Fitting an antibody to a charged patch on a GNAT acetyltransferase

How does an antibody grip a surface where acids, bases and greasy side chains sit side by side? Covering a charged group strips away its water, and something has to repay that cost. This is the problem posed by a site on a GNAT family acetyltransferase from an Oscillospiraceae bacterium, where strands, helices and loops mix glutamates with lysines and hydrophobic residues.

The target sequence is: MIKLPRFDYMCQKNAFSGSIGDFRYKFFPNEEFNAFIAAVYKDNCYEVEKEAGRIIEEKFSYDEAGIIEAEKWIMEQYDV

The starting antibody Fv is: VH: EVQLQQSGPELVQPGASVKISCKTSGYDLDFLVMHWVKQSHGKSLEWIGGIKRRTGKASYKQSFKDKATLTVDKSSSTAYMELNSLTSEDSAVYYCATQKHYYWGQGTLVTVSA VL: DILLTQSPAILSVSPGERVSFSCRASQSVSLNLHWFQQRINGSPRLLIEYISDRASGIPSRFSGSGSGTDFTLTINSVESEDIADYYCQQSRSTRRTFGSGTKLEIK

Predicted starting complex, target first:
């Protein structure tokens, strides 16, 4: 269901976020720019929920395969 | 801070069933997966399955599909694992753990006596 | 299921020595390899996630390395409180698996 931007967009140090109702997600490169982070949470923005420890994060390879896996992972958190 | 409190030890006869509880205190994590892990005495950790607390959907290691049933009660923030048709090979400590295994319960010893 | 093979089964070292734990996966687990410590009578405790990221509160003497199928946990100067069993675990698959474990003994 959800589509993340392609690697040519993500490798430019961009973050991407979205929601499905109260389910929210953010996808962004790590500080070292050698992996992607996907985070899922609800209610408030990423920074608030992360500080409160109410966030689930997963790390993905820094390439198109990692983006595809992150799409599947985000949907798994929503559906399953 | 999340804490996981499991039900106490069980001594049961072969063929019986047991239901272990795992109560979460702290922040309500209704979309998190609760994982269950078996550890026989002196042996490695073995993943049993995981359950989404929001949906009640569970996944299992193939060898546990007919042995374990995972459920959740969102109103009490409690996850359950039921083990059926117990044999001595089911004697172990059973743990619940949050997604990413950051928080673990204290373990529940199940002893199946002959 | 993805098999994780740990070696050796037992490591026996003196305080202050460097020790390394090996974990080999039957297929690539990408970044999804994690390490746990379990002291006697304790629950497992996360040490390292995603190959090399130390979990919160974990001393800097613990480090992880590796890629794909071959992974190493290292304690660069063993302390007496490090007596424990050490497990690798993969989360590449929904069906998580753990390695067989390595017991660390301190002389």
């Amino acid at each position: 269901m959800i589509k993340l931007p392609r690697f040519d967009y993500m490798c430019q140090k961009n973050a991407f976020s979205g929601s499905i109702g109260d389910f929210r997600y953010k996808f962004f490169p790590n500080e070292e720019f050698n992996a992607f982070i996907a985070a899922v949470y609800k209610d408030n923005c990423y920074e608030v929920e992360k500080e409160a420890g109410r966030i689930i994060e997963e790390k993905f390879s820094y390439d198109e395969a990692g983006i595809i896996e992150a799409e599947k992972w985000i949907m798994e958190q929503y559906d399953v | 801070e999340v804490q996981l409190q499991q039900s106490g030890p069980e001594l049961v006869q072969p063929g019986a069933s047991v239901k272990i509880s795992c109560k979460t205190s702290g922040y309500d994590l209704d979309f998190l997966v609760m994982h269950w892990v078996k550890q026989s005495h002196g042996k490695s950790l073995e993943w049993i399955g995981g359950i989404k607390r929001r949906t009640g959907k569970a996944s299992y290691k193939q060898s546990f599909k007919d042995k374990a049933t995972l459920t959740v009660d969102k109103s009490s923030s409690t996850a359950y694992m039921e083990l059926n048709s117990l044999t001595s090979e089911d004697s172990a400590v059973y743990y619940c753990a949050t997604q990413k295994h950051y928080y673990w319960g204290q373990g529940t010893l199940v002893t199946v006596s002959a | 299921d993805i098999l994780l093979t740990q070696s050796p089964a037992i490591l026996s070292v003196s305080p202050g020595e460097r020790v390394s734990f090996s974990c080999r996966a039957s297929q690539s687990v990408s970044l999804n390899l994690h390490w746990f410590q379990q002291r006697i009578n304790g629950s497992p405790r996360l040490l390292i996630e995603y190959i090399s990221d130390r979990a919160s509160g974990i001393p800097s003497r613990f480090s992880g390395s590796g890629s794909g199928t071959d992974f190493t946990l290292t304690i660069n100067s063993v302390e007496s409180e490090d007596i424990a069993d050490y497990y690798c675990q993969q989360s590449r698959s929904t069906r998580r698996t753990f390695g067989s474990g390595t017991k660390l003994e301190i002389k």

Nothing here has been tested at the bench: structures and effects on binding are all model predictions. HC and LC mark the antibody's heavy and light chains, and residues without either prefix belong to the target. Numbering is sequential along each chain. A script picks the changes and applies them to the running best, initially the starting Fv.

What happens when LC L31R puts an arginine in CDR-L1? The predicted loss is large. The original leucine rests against target K59 and F60, a natural fit for the lysine's hydrocarbon stem and the aromatic residue beside it. The new design cannot be placed reliably, so repulsion from K59 and lost hydrophobic contact are only possible explanations.

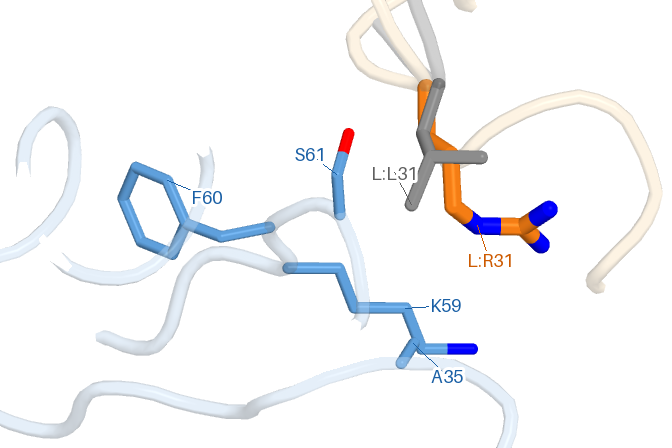
LC L31R, with the old side chain gray, the new one orange, and target A35, K59, F60 and S61 blue. The close-ups each come from a single predicted structure, whose polar contacts are dashed; the text follows the consensus of the predictions, so the two can differ.

How does LC Y50D fare in CDR-L2? It underperforms in silico. The tyrosine hydrogen-bonds to target E58 and lies against both E58 and K59. No dependable structure emerges for the aspartate, but it lacks the ring and would plausibly bring one negative charge close to another.

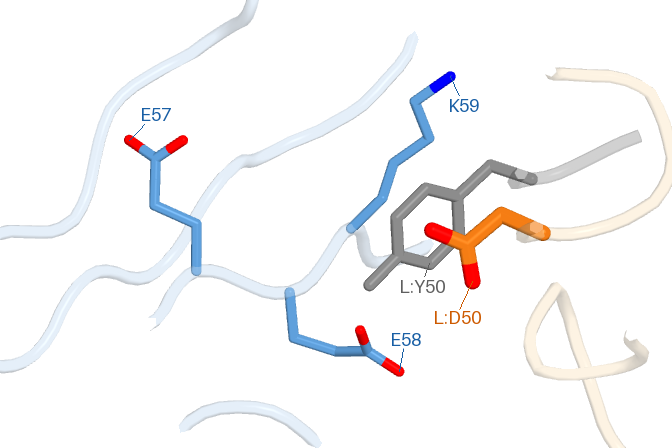
LC Y50D with target E57, E58 and K59.

What about LC D53S, further along the same loop? The predicted effect is negative. The aspartate forms a salt bridge with target K59, which a neutral serine cannot reproduce. The new binding geometry is uncertain, but the missing charge pair is a likely cause.

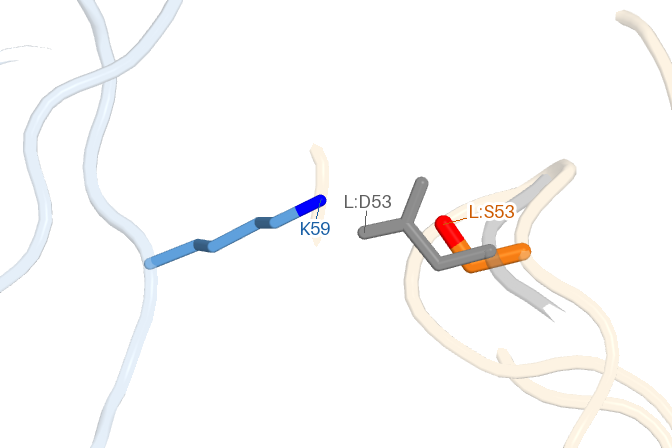
LC D53S with target K59.

How does a glutamine do in CDR-L1, as LC L31Q? It underperforms by a wide margin in silico, with no reliable placement. Glutamine is uncharged, so repulsion alone cannot explain both this result and the arginine's. The shared problem is more likely a polar group replacing leucine's nonpolar contact with target K59 and F60.

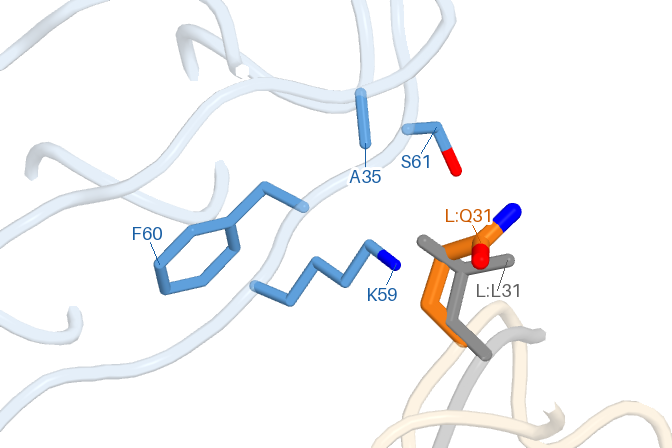
LC L31Q with target A35, K59, F60 and S61.

What comes of exchanging one base for another with HC K52R, in CDR-H2? The prediction is essentially unchanged, and the lysine stays. Its hydrogen bond to the backbone of target E76 gives way to an arginine that bonds to Q77 and leans on V80, apparently an even trade.

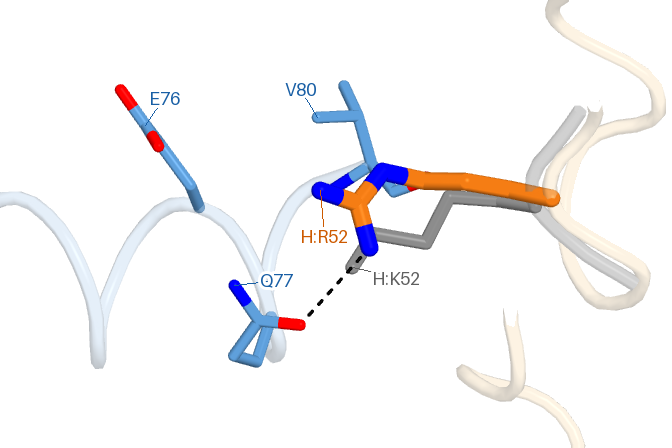
HC K52R with target E76, Q77 and V80.

What does the pair HC R54K + LC R92H do? It gives a predicted loss. HC R54, in CDR-H2, hydrogen-bonds to the backbone of target Y78, while LC R92, in CDR-L3, only grazes E69. With both arginines replaced together and no trustworthy structure, the loss cannot be assigned to either change.

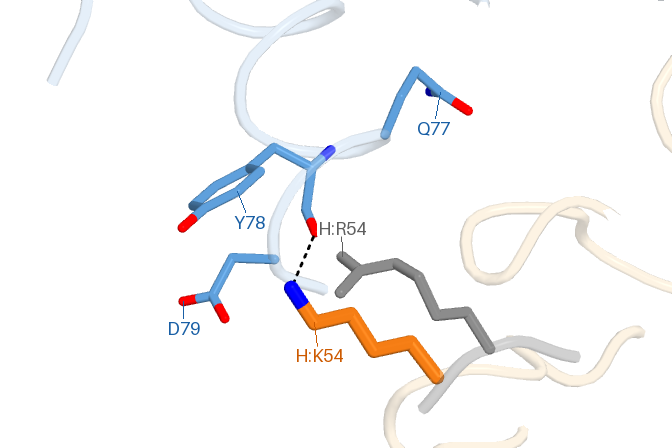
HC R54K with target Q77, Y78 and D79.

What follows from LC S91R in CDR-L3? This design outperforms the start in silico and becomes the running best. The short serine hardly reaches target E58, whereas arginine spans the gap and forms a salt bridge. LC L31 also picks up contact with target S61. Reach combined with complementary charge probably explains the gain.

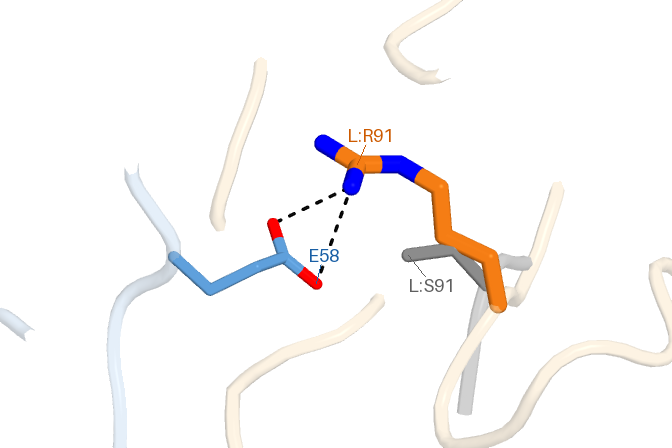
LC S91R with target E58.

With that arginine in place, how does LC Y50E do? The predicted effect is strongly negative. In the running best, the tyrosine lies along target E58 and K59, hydrogen-bonding to E58 and to the K59 backbone. The glutamate design has no settled geometry, but like the aspartate it suggests that an acid is a poor substitute for a ring beside E58.

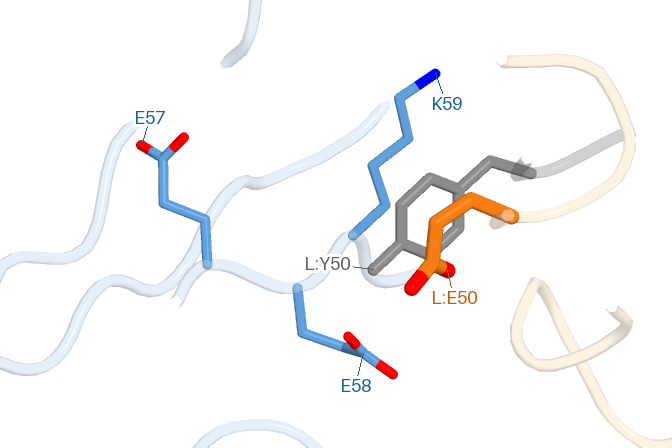
LC Y50E with target E57, E58 and K59.

What is the effect of HC K100N in CDR-H3? It is neutral in silico and is not kept. The lysine touches target E57 and hydrogen-bonds to its backbone, while asparagine makes no lasting contact with the target. A hydrogen bond visible in a structure may therefore add little overall, perhaps because water serves equally well.

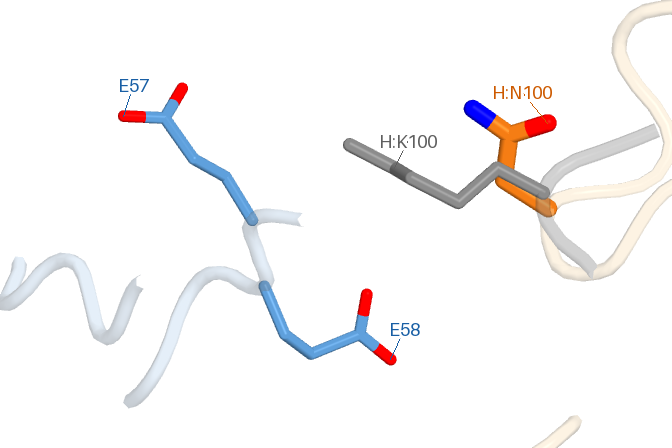
HC K100N with target E57 and E58.

And a ring at the same position, HC K100Y? The result is a predicted loss. Tyrosine keeps the backbone bond and the contact with target E57, and even adds contact with I56. These contacts do not explain the result, though the ring's bulk may carry a cost that the smaller asparagine avoids.

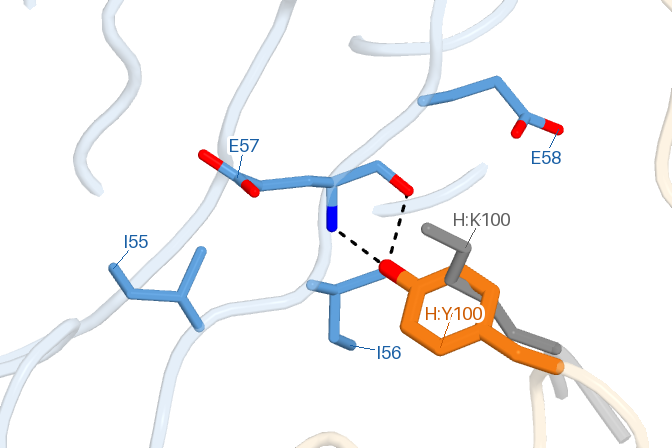
HC K100Y with target I55, I56, E57 and E58.

Where does HC Y27D, in CDR-H1, leave things? The design is about level with the running best in silico, so the tyrosine remains. Its ring rests on target R54, whereas aspartate finds no stable partner, and LC L31 loses touch with S61. Placing an acid near an arginine does not guarantee a salt bridge.

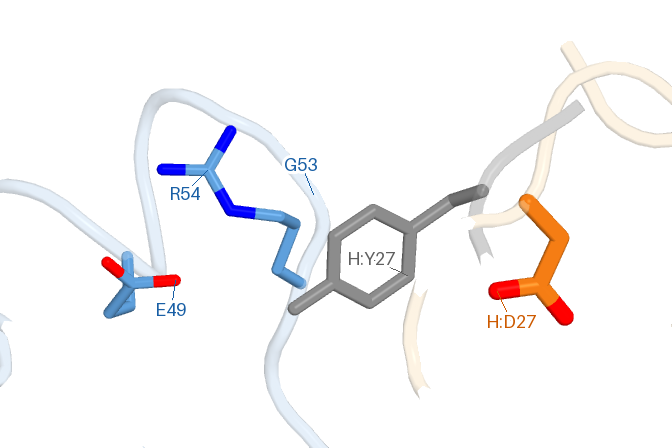
HC Y27D with target E49, G53 and R54.

What if CDR-H2 gets a much shorter side chain, through HC K52S? The prediction hardly moves, and the change is dropped. The lysine's backbone bond to target E76 and contact with D79 disappear, but serine touches V80 and HC R54 gains a bond to the V80 backbone. This loop seems to have several comparable ways to meet the target's tail.

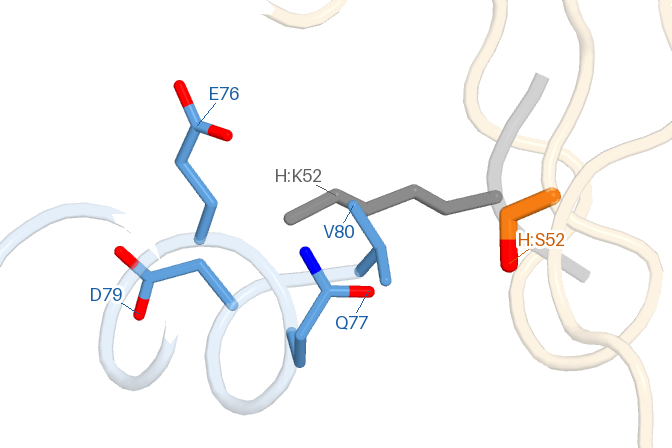
HC K52S with target E76, Q77, D79 and V80.

How do LC L31M + LC Y50N work out together? They bring a large predicted loss. The leucine covers target K59, F60 and S61, and the tyrosine supplies packing and hydrogen bonds at E58 and K59. Disturbing both may undermine the hold on this stretch, but the new arrangement is uncertain and neither change is tested alone.

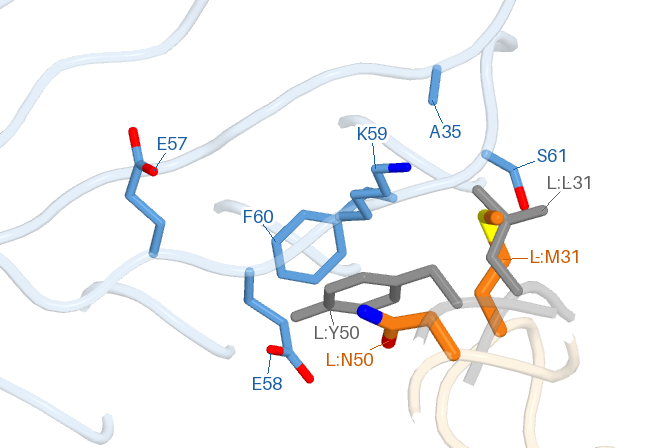
LC L31M + LC Y50N with target A35, E57, E58, K59, F60 and S61.

What happens when LC Y50F removes just the hydroxyl? The design underperforms in silico. Phenylalanine still lies against target E58 and K59, but the hydrogen bonds to E58 and the K59 backbone are gone. This clean comparison suggests that the ring alone is not enough, and that tyrosine's polar tip contributes.

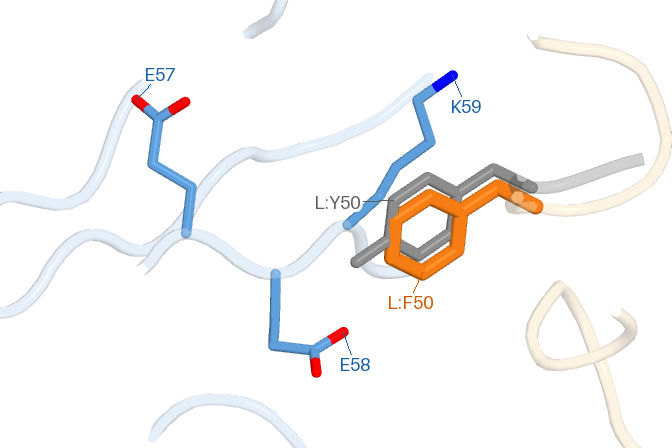
LC Y50F with target E57, E58 and K59.

How does CDR-L3 respond to LC R91I? The predicted effect is negative, so arginine stays. The salt bridge to target E58 is replaced by a glancing contact, much like that of the original serine. With a small polar residue and a hydrophobic one both trailing arginine, the case for a long, positive side chain grows.

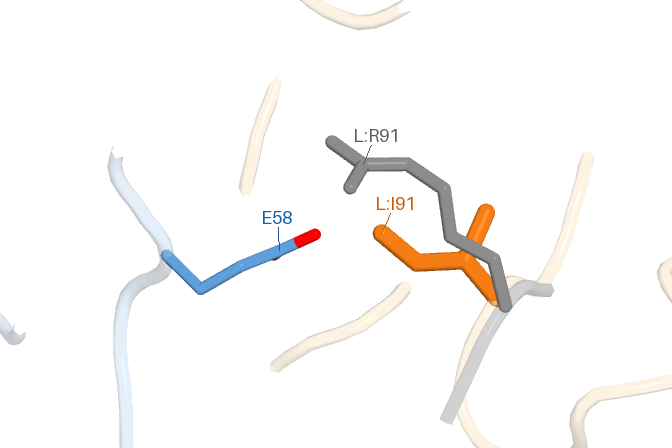
LC R91I with target E58.

What does HC L29S do in CDR-H1? It yields a predicted gain and is carried forward. Serine keeps the leucine's contacts with target R54 and I56 and adds a hydrogen bond to the R54 backbone. Elsewhere, HC Y27 meets I56, HC D30 settles against K42, and HC R54 bonds to the Q77 backbone, while HC Q99 loses its bond to Q77 and HC K100 its bond to the E57 backbone. The benefit may come from both the new bond and this wider reseating.

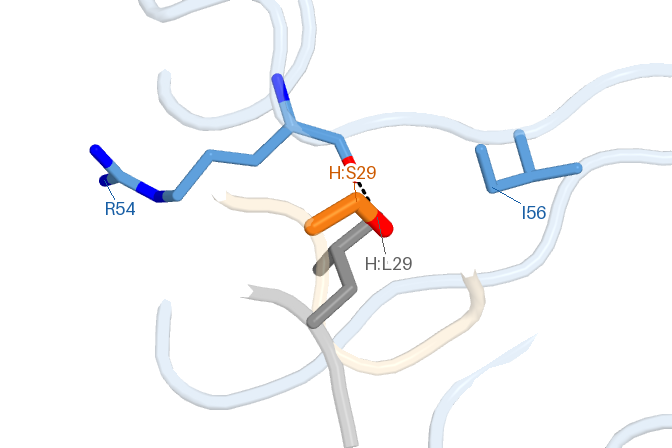
HC L29S with target R54 and I56.

What about LC N32K in CDR-L1? It outperforms the running best in silico and takes its place. The asparagine, which bonds to target E58 in the starting design, by now only brushes E58 and K59. Lysine lies along E58 and hydrogen-bonds to the K59 backbone, so its length may matter as much as its charge. A salt bridge also appears between HC D28 and target R54.

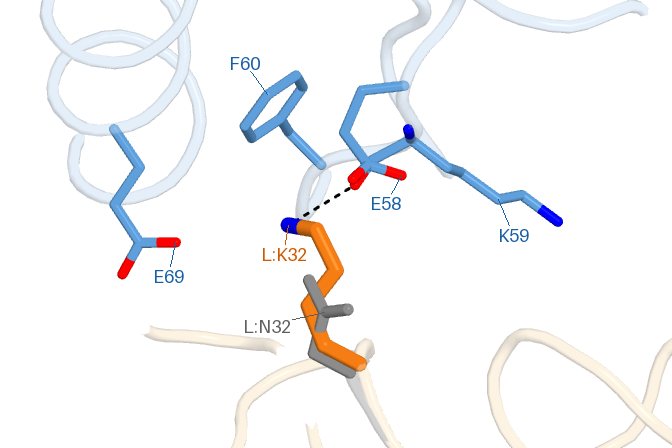
LC N32K with target E58, K59, F60 and E69.

What results from HC D28K + HC D30E, both in CDR-H1? The predicted effect is positive, and both are kept. HC K28 still rests on target R54 but gives up the aspartate's salt bridge, while HC E30 preserves the contact and salt bridge with K42. HC K100 regains its bond to the E57 backbone, and HC F31 loses contact with I56. These shifts do not clearly explain the gain, and neither change can be credited alone.

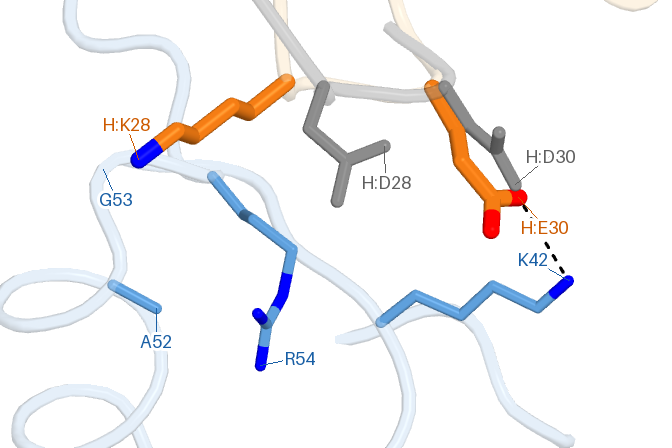
HC D28K + HC D30E with target K42, A52, G53 and R54.

The overall best design carries HC D28K + HC L29S + HC D30E + LC N32K + LC S91R. It far outperforms the start in silico, and its interface is modelled with confidence.

Its sequence is: VH: EVQLQQSGPELVQPGASVKISCKTSGYKSEFLVMHWVKQSHGKSLEWIGGIKRRTGKASYKQSFKDKATLTVDKSSSTAYMELNSLTSEDSAVYYCATQKHYYWGQGTLVTVSA VL: DILLTQSPAILSVSPGERVSFSCRASQSVSLKLHWFQQRINGSPRLLIEYISDRASGIPSRFSGSGSGTDFTLTINSVESEDIADYYCQQRRSTRRTFGSGTKLEIK

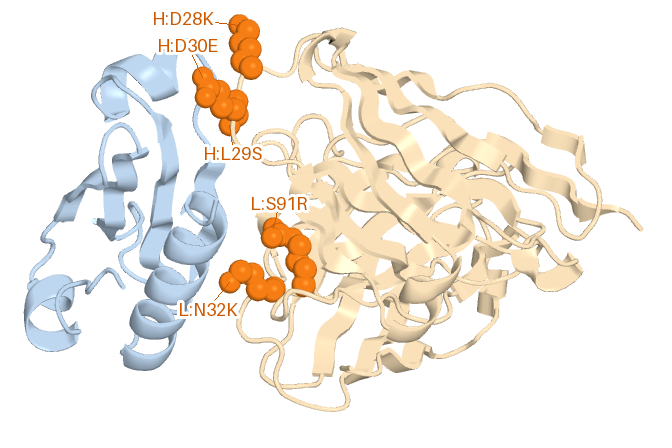
The final complex, with the target pale blue, the antibody pale orange, and side chains that differ from the start as orange spheres.

The predictions favor a binder that surrounds target E58 and K59 with complementary chemistry. That means a tyrosine at LC 50 for both ring and hydroxyl, an arginine at LC 91 to pair with E58, an acid at LC 53 to pair with K59, and a lysine at LC 32 to reach the K59 backbone. A leucine at LC 31 adds nonpolar cover from K59 to S61.

On the heavy chain, they favor a serine at HC 29 that bonds to the backbone of target R54, along with the combination of HC K28 and HC E30, the latter paired with K42. HC F31 sits against F23, V40, Y41 and K42, although no design tests its importance. HC 27 and HC 52 tolerate the replacements tried, and HC 100 accepts asparagine but fares worse with tyrosine. Above all, the predictions argue against polar or charged residues at LC 31, acids or a missing hydroxyl at LC 50, and removing the light chain's charge partners for E58 and K59.